Reshaping a nanobody against a bacterial isomerase

The target is 2-hydroxychromene-2-carboxylate isomerase from Alphaproteobacteria: MRKQVDLWLDLRSPFSYLAKDPAYDLERDFEVELRLRPFALNIAGAVNLSDPEAIARGMRKIKYFYVDARRFANQRGITLLGPKKIFDQTLVHLAWLYADKSGHGRALIDLAYPRFFKREIDYEDRAAVMGLLTDAGVDTAGFDAFAATEGPAELKRHQQEAEEQGVFAVPTFVVDGELFWGQDRIDFVRAKLAA

The starting binder is a nanobody, numbered sequentially along its chain: QVQLVESGGGLVQAGGSLRLSCAASGFISNALVMYWYRQAPGKEREWVAAIEYIKGTTRYADSVKGRFTISRDNAKNTVYLQMNSLKPEDTAVYYCNVLAFEESFDVKSYWGQGTQVTVSA

Here is the predicted structure of the unmutated complex.
């Protein structure tokens, strides 16, 4: 029986993007099933609203994360432009779950990440997200109904399960209940799988 | 260029109500948090209320909690402050302030010119 590896991702996270393709190599190199799962970062909501300096400090930390992510991206020839605003992820994560129902989840996220980090897609624009589904090969006829009915509950279940596993950030690999946070932790994941 | 315009100030008797508006242009989709501050004569500017642009989460200074309500209408790029049960100590110039995300994750603070609220005894 193949060992399961959960990889928690947010489609807005540059480090999640950097982790994605190296994570696919785990299935090539080991007897594992890699499950890519949505986790919603709370980018704007962790700070004291009455303290604009706390908000500014948080944004300086995010700025550093993009500087650091770009170091890795540049070595791999990956384009990593910072967004011009903080995008809400709900619609595109619903699209991801919907695509996954027909086996197109990886196709969707493989299109979404590079478009987002080249500033080619607005995750909050319904027409853009519908185009993403179409380009991934998904029949979109049922998407609006899914997004209005069972989709939000499924996203909530994923979020609750991530939190129960102890996930607090992305990308996070989970193997046999052990967490590995960061795209640069994959060698530890490999060592665990090899043991 | 970001512009904020407050309106709705005026003279009101104690116990009365006023509704302040702050209209923003050009950048509202990049806003993180919208604030109301106030400054009474001879005093430092103090925070009154905050609302997150996207989630709508609100917070209030203790001195106004239960009497003031901040809200927003993102379609109109406008934030409001409903002020009820006004007291003479609420007399101040009220300022709208927006904390906005800029390219490269810089954060900038934008201020309106202020609107006078005067509460007579």

The site combines a target loop at L49–P52, a helical face from I55 to Y66, and another loop at P83–I86, with N42–A44 and R119 at the edges. All structures and binding outcomes here are computed, not measured. Each trial is compared with the parent sequence, meaning the best design so far, and every change is to the binder.

Is the variant with Y35→V, F101→S and D106→L a weaker or stronger partner for the target? Prediction: much weaker, it appears, with no reliable binding pose. In CDR1, Y35 hydrogen-bonds to the backbone of target L49. In CDR3, F101 lies against target M59 and K84–I86, while D106 forms a salt bridge with target K63. Two rings and a charge go at once, so blame cannot be assigned.

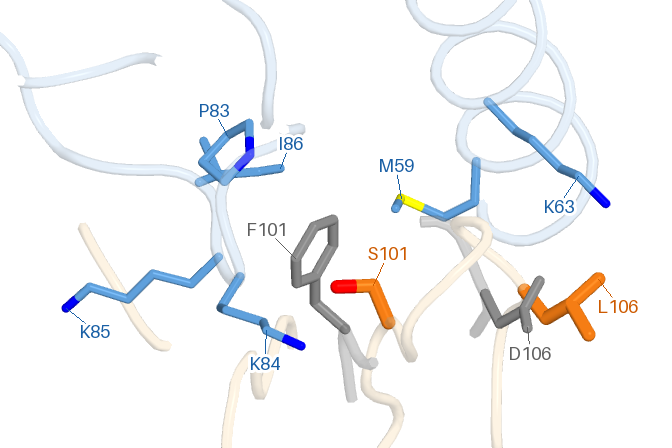
F101→S and D106→L near target M59, K63 and P83–I86, with old side chains gray, new ones orange and target residues blue. Each close-up shows one of several predicted models, with close polar atoms joined by dashes; the text follows the consensus of the predictions, so the two can differ.

Is the variant with L32→R and F105→M going to bind worse? Prediction: yes, far worse, and the complex is uncertain. Arginine brings a charge to where CDR1's L32 touches the target's hydrophobic I55 and M59. Methionine replaces a CDR3 ring resting on target I62, K63, Y66, G82 and P83. Either could be costly.

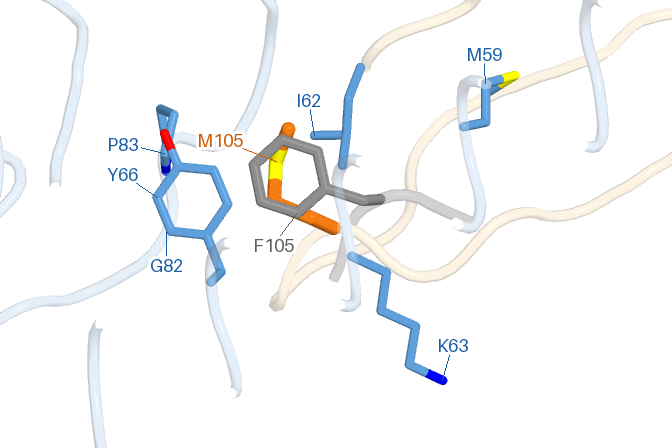
F105→M beside target I62, K63, Y66 and P83.

Does V107→Y strengthen or weaken binding? Prediction: it weakens it sharply, leaving no dependable pose. This CDR3 valine sits against target A56 and M59, and a tyrosine may be too bulky for it in this parent sequence.

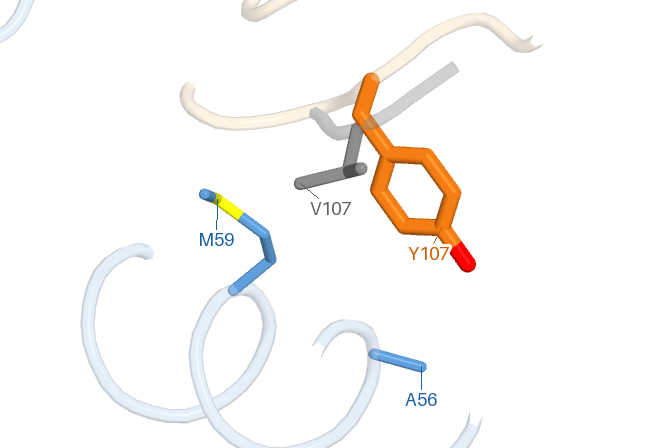
V107→Y beside target A56 and M59.

If S29→K and L99→Y were the only differences from the parent sequence, would binding remain the same? Prediction: no, it would fall steeply, with no clear docking position. S29 in CDR1 grazes target K85, so a lysine might be repelled. L99 in CDR3 meets target P52 and I55, where a ring might not fit.

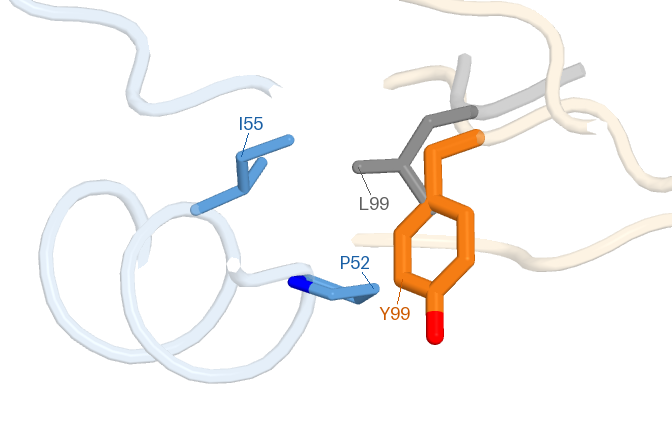
L99→Y beside target P52 and I55.

Is the K55→R variant a weaker or stronger partner? Prediction: apparently neither. This CDR2 lysine hydrogen-bonds to target N42, which the arginine only brushes. That bond seems to matter little.

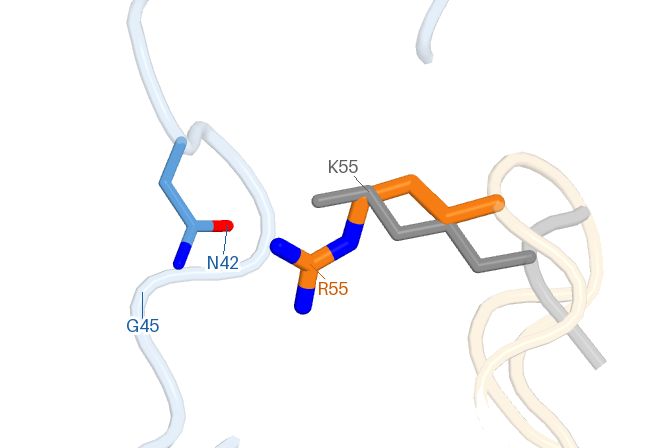
K55→R near target N42 and G45.

Is the F105→D variant going to bind worse? Prediction: yes, much worse, without a trustworthy pose. A small, charged side chain replaces the ring between target I62, Y66 and P83, probably leaving that largely nonpolar patch uncovered.

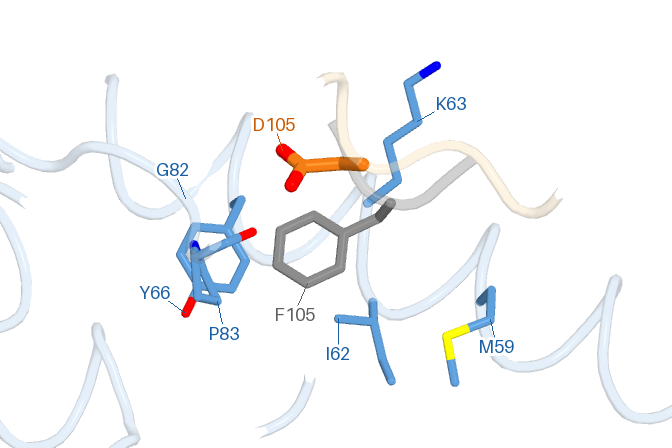
F105→D, laid onto the earlier design's pose, near target I62, K63, Y66 and P83.

Do N30→Q, F105→W and D106→N together strengthen or weaken binding? Prediction: they strengthen it. In CDR1, N30 only skims target K84 and K85, whereas the longer Q30 lies along K85 and I86 and hydrogen-bonds to the I86 backbone. W105 covers most of the phenylalanine's patch and extends to target I43, M59 and I86. N106 holds target K63 through a hydrogen bond in place of the salt bridge. The shares of credit are unknown, and all three enter the parent sequence.

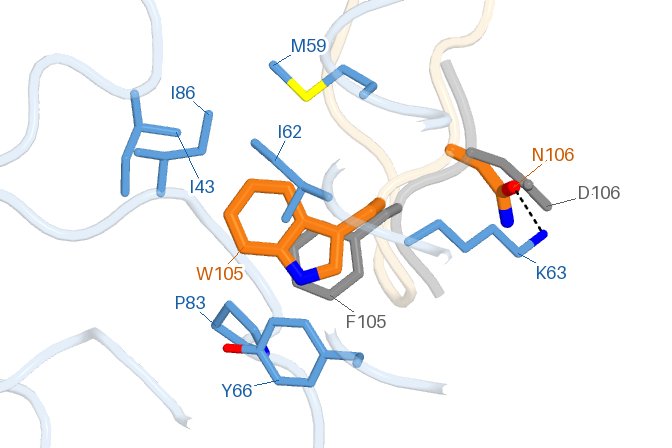
F105→W and D106→N among target I43, M59, I62, K63, Y66, P83 and I86.

With W105→D and N106→W as the only differences, would binding remain the same? Prediction: yes, about the same. D105 hardly reaches target K63, but W106 takes over target M59, I62, K63, Y66, P83 and I86. This suggests that the patch needs a ring and that either position can supply it. The parent sequence stays as it is.

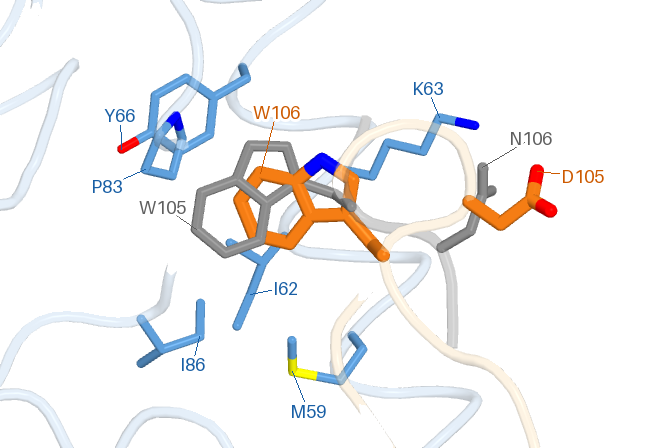
W105→D and N106→W near target M59, I62, K63, Y66, P83 and I86, with the old binder laid onto the new pose.

Is the K55→T variant a weaker or stronger partner? Prediction: neither, it seems. By now the lysine only brushes target N42 and G45, and threonine makes no lasting contact, so there is apparently little to lose.

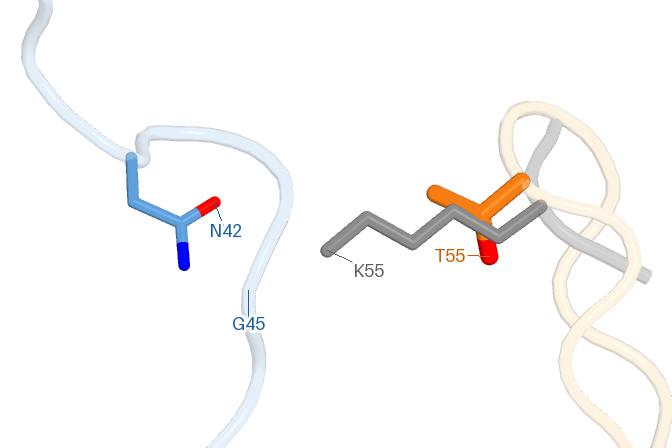
K55→T near target N42 and G45.

Is the variant with L32→V and Y35→V going to bind worse? Prediction: yes, far worse, with no convincing complex. L32 touches the target only lightly here. Y35 lies against target L49 and P52 and bonds to the L49 backbone through a hydroxyl that valine lacks, making it the likelier, though unproven, cause.

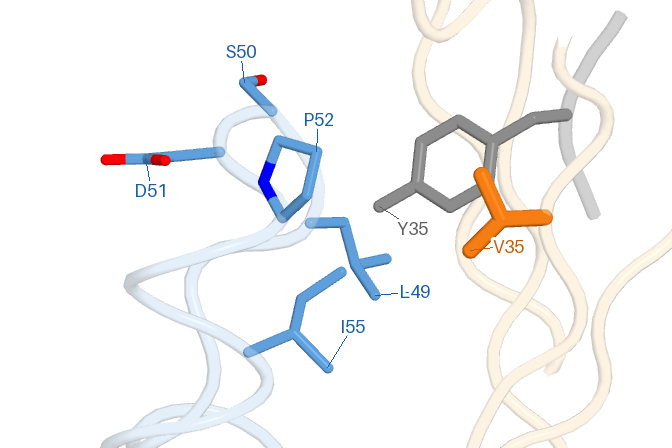
Y35→V beside target L49–P52 and I55.

Do K55→R and S104→G strengthen or weaken binding? Prediction: they strengthen it. The contacts offer little explanation: R55 skims target N42 and G45 as lysine does, and G104 in CDR3 keeps only serine's faint touch on target K63. Since K55→R alone is neutral in an earlier parent sequence, glycine's flexibility may be helping the loop settle. Both changes carry forward.

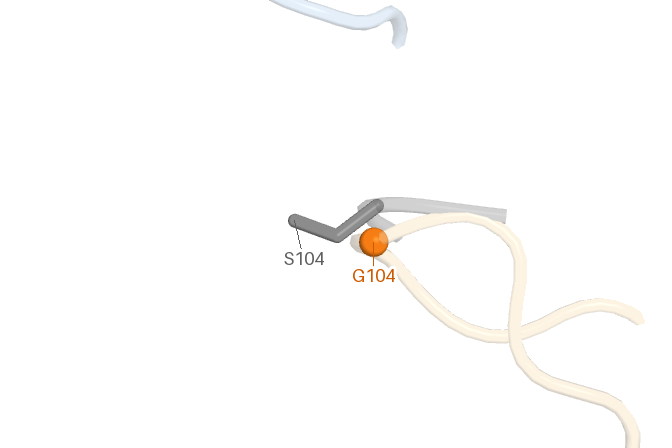
S104→G, with no target residue close enough to draw.

If only A100→V and V107→Y differed from the parent sequence, would binding remain the same? Prediction: no, it would increase. Neither residue at CDR3 position 100 makes steady contact with the target, but Y107 adds target I55 to valine's contact with M59. Binder L32 moves from target M59 to L49 and I86, while Q30 lets go of I86. The same tyrosine is heavily penalized in the starting design, so its fit probably depends on V100 or the intervening changes. Both are kept.

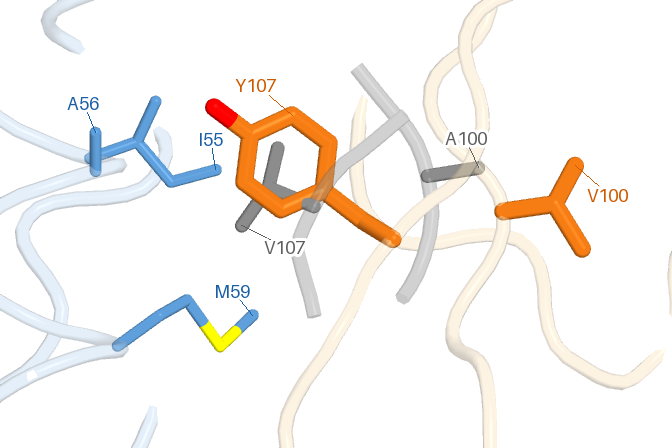
A100→V and V107→Y near target I55, A56 and M59.

Is the variant with Y35→V and R59→T a weaker or stronger partner? Prediction: weaker, it appears. V35 still touches target P52 but loses the bond to the L49 backbone. In CDR2, T59 gains a hydrogen bond to the backbone of target S50 but gives up arginine's salt bridge with D51. Either loss could account for the decline.

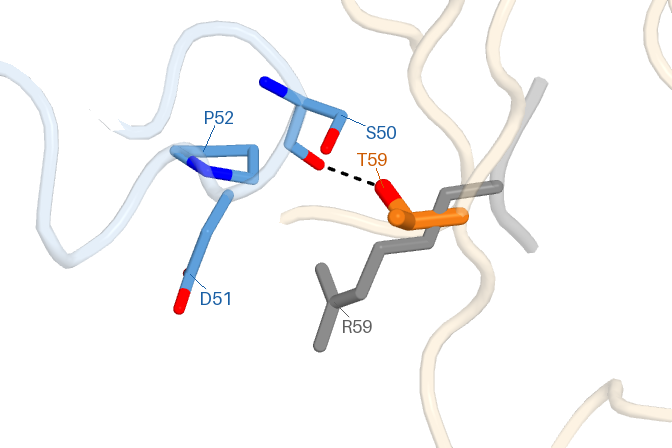
R59→T beside target S50, D51 and P52.

Is the S109→N variant going to bind worse? Prediction: yes, far worse. Neither side chain at this CDR3 position has a steady target contact, so the cause is unclear. The effect may be indirect, as binder Y35 and framework residue W47 lose target P52, and binder L32 loses target L49.

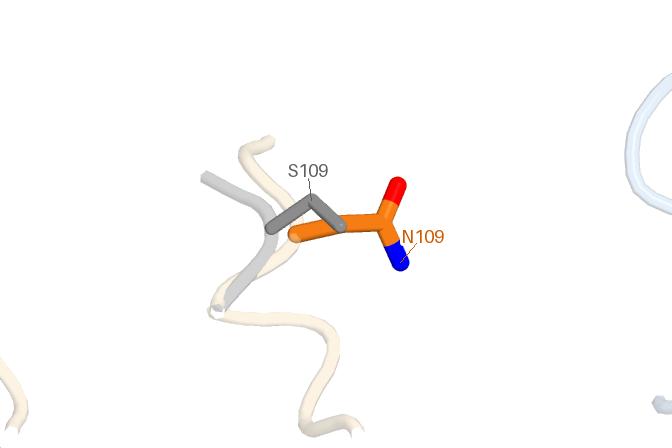
S109→N, with no target residue close enough to draw.

Does F101→W strengthen or weaken binding? Prediction: it weakens it greatly, and no reliable pose emerges. Phenylalanine fits between target M59 and K84–I86, a space that may be too tight for tryptophan's double ring.

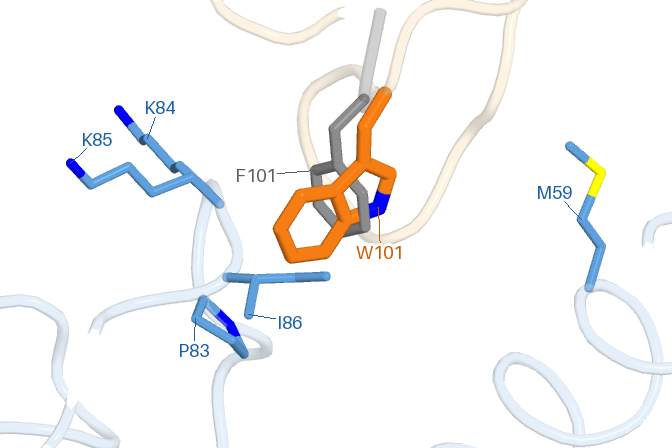
F101→W beside target M59 and P83–I86.

With E52→D as the only difference, would binding remain the same? Prediction: no, it would increase. The shorter CDR2 side chain stays against target L49 but drops its contact and backbone hydrogen bond with S50. Meanwhile binder I54 gains target L49 and Q30 recovers its bond to the target's I86 backbone, though F101 leaves M59. The trim may let neighboring residues seat better, and D52 joins the parent sequence.

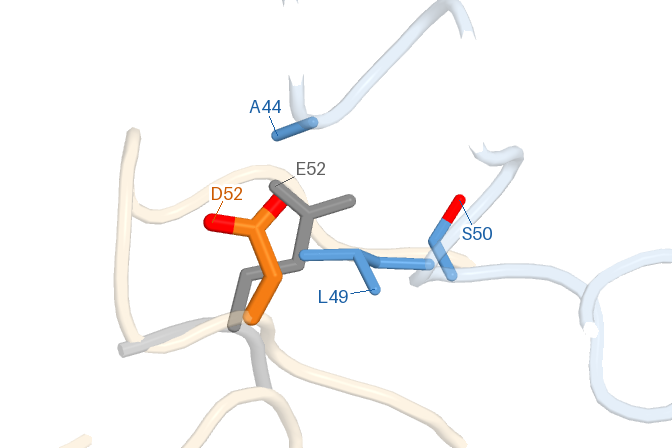
E52→D near target A44, L49 and S50.

Is the variant with Q30→M and R59→S a weaker or stronger partner? Prediction: much weaker, it appears. M30 still lies along target K85 and I86 but lacks glutamine's hydrogen bond to the backbone. S59 scarcely reaches target S50 and loses the salt bridge with D51. Both polar links plausibly matter, but this trial cannot separate them.

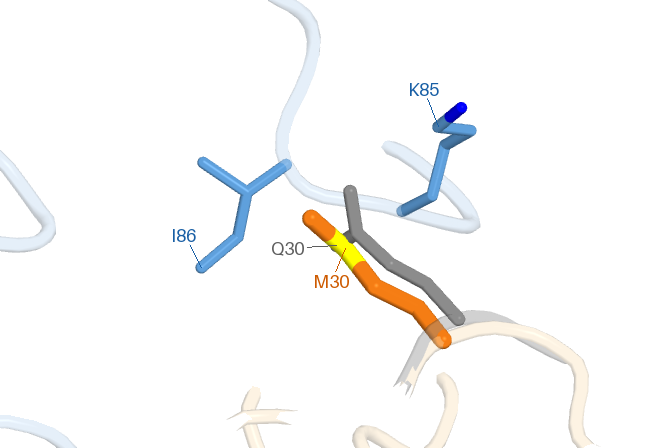
Q30→M beside target K85 and I86.

Is the A50→R variant going to bind worse? Prediction: yes, far worse. Like alanine, this CDR2 arginine touches target S50, and it even adds a hydrogen bond to that backbone. However, binder V33, W47 and R55 lose their packing with target L49, P52 and N42, respectively. The long side chain probably crowds a close-fitting region.

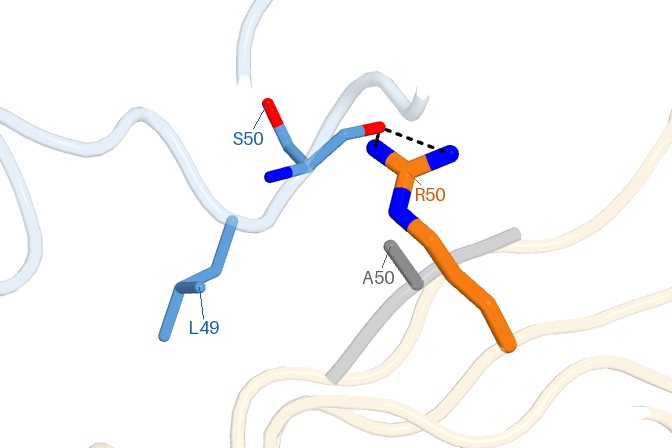
A50→R beside target L49 and S50.

The best design overall carries N30→Q, E52→D, K55→R, A100→V, S104→G, F105→W, D106→N and V107→Y. It is predicted to bind far better than the start, with a confidently modelled interface.

Its sequence is: QVQLVESGGGLVQAGGSLRLSCAASGFISQALVMYWYRQAPGKEREWVAAIDYIRGTTRYADSVKGRFTISRDNAKNTVYLQMNSLKPEDTAVYYCNVLVFEEGWNYKSYWGQGTQVTVSA

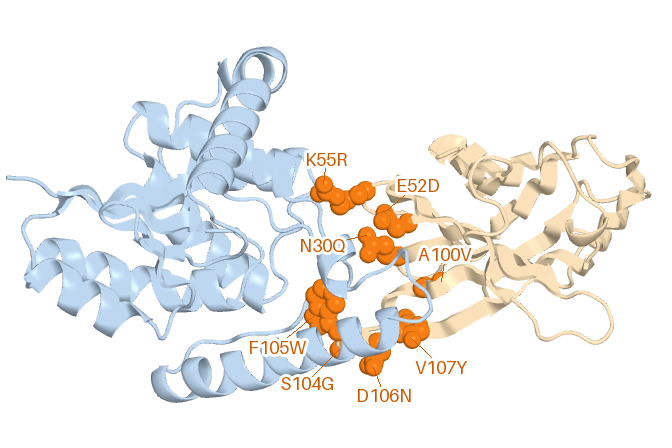
The final complex, with the target pale blue, the binder pale orange and side chains that differ from the start as orange spheres.

For this target, the predictions favor aromatic side chains in CDR3, sized to their sites. A large ring at binder position 105, or alternatively 106, covers the patch around target I62, Y66 and P83. Phenylalanine at 101 suits target K84–I86. Tyrosine at 107 covers target I55 and M59, but is favored only alongside the other changes.

Around the target's L49–P52 loop, they favor tyrosine at binder position 35, a small residue at 50, aspartate over glutamate at 52, and arginine at 59 to pair with target D51. Glutamine at 30 reaches the target's I86 backbone. The support for positions 30, 35 and 59 comes only from combined changes. Binder N106 and E103 supply polar partners for target K63 and R119, while position 55 is tolerant.

The predictions disfavor removing the ring at 105 without a replacement, enlarging 101 or 50, and putting asparagine at 109, even though that position makes no steady contact with the target.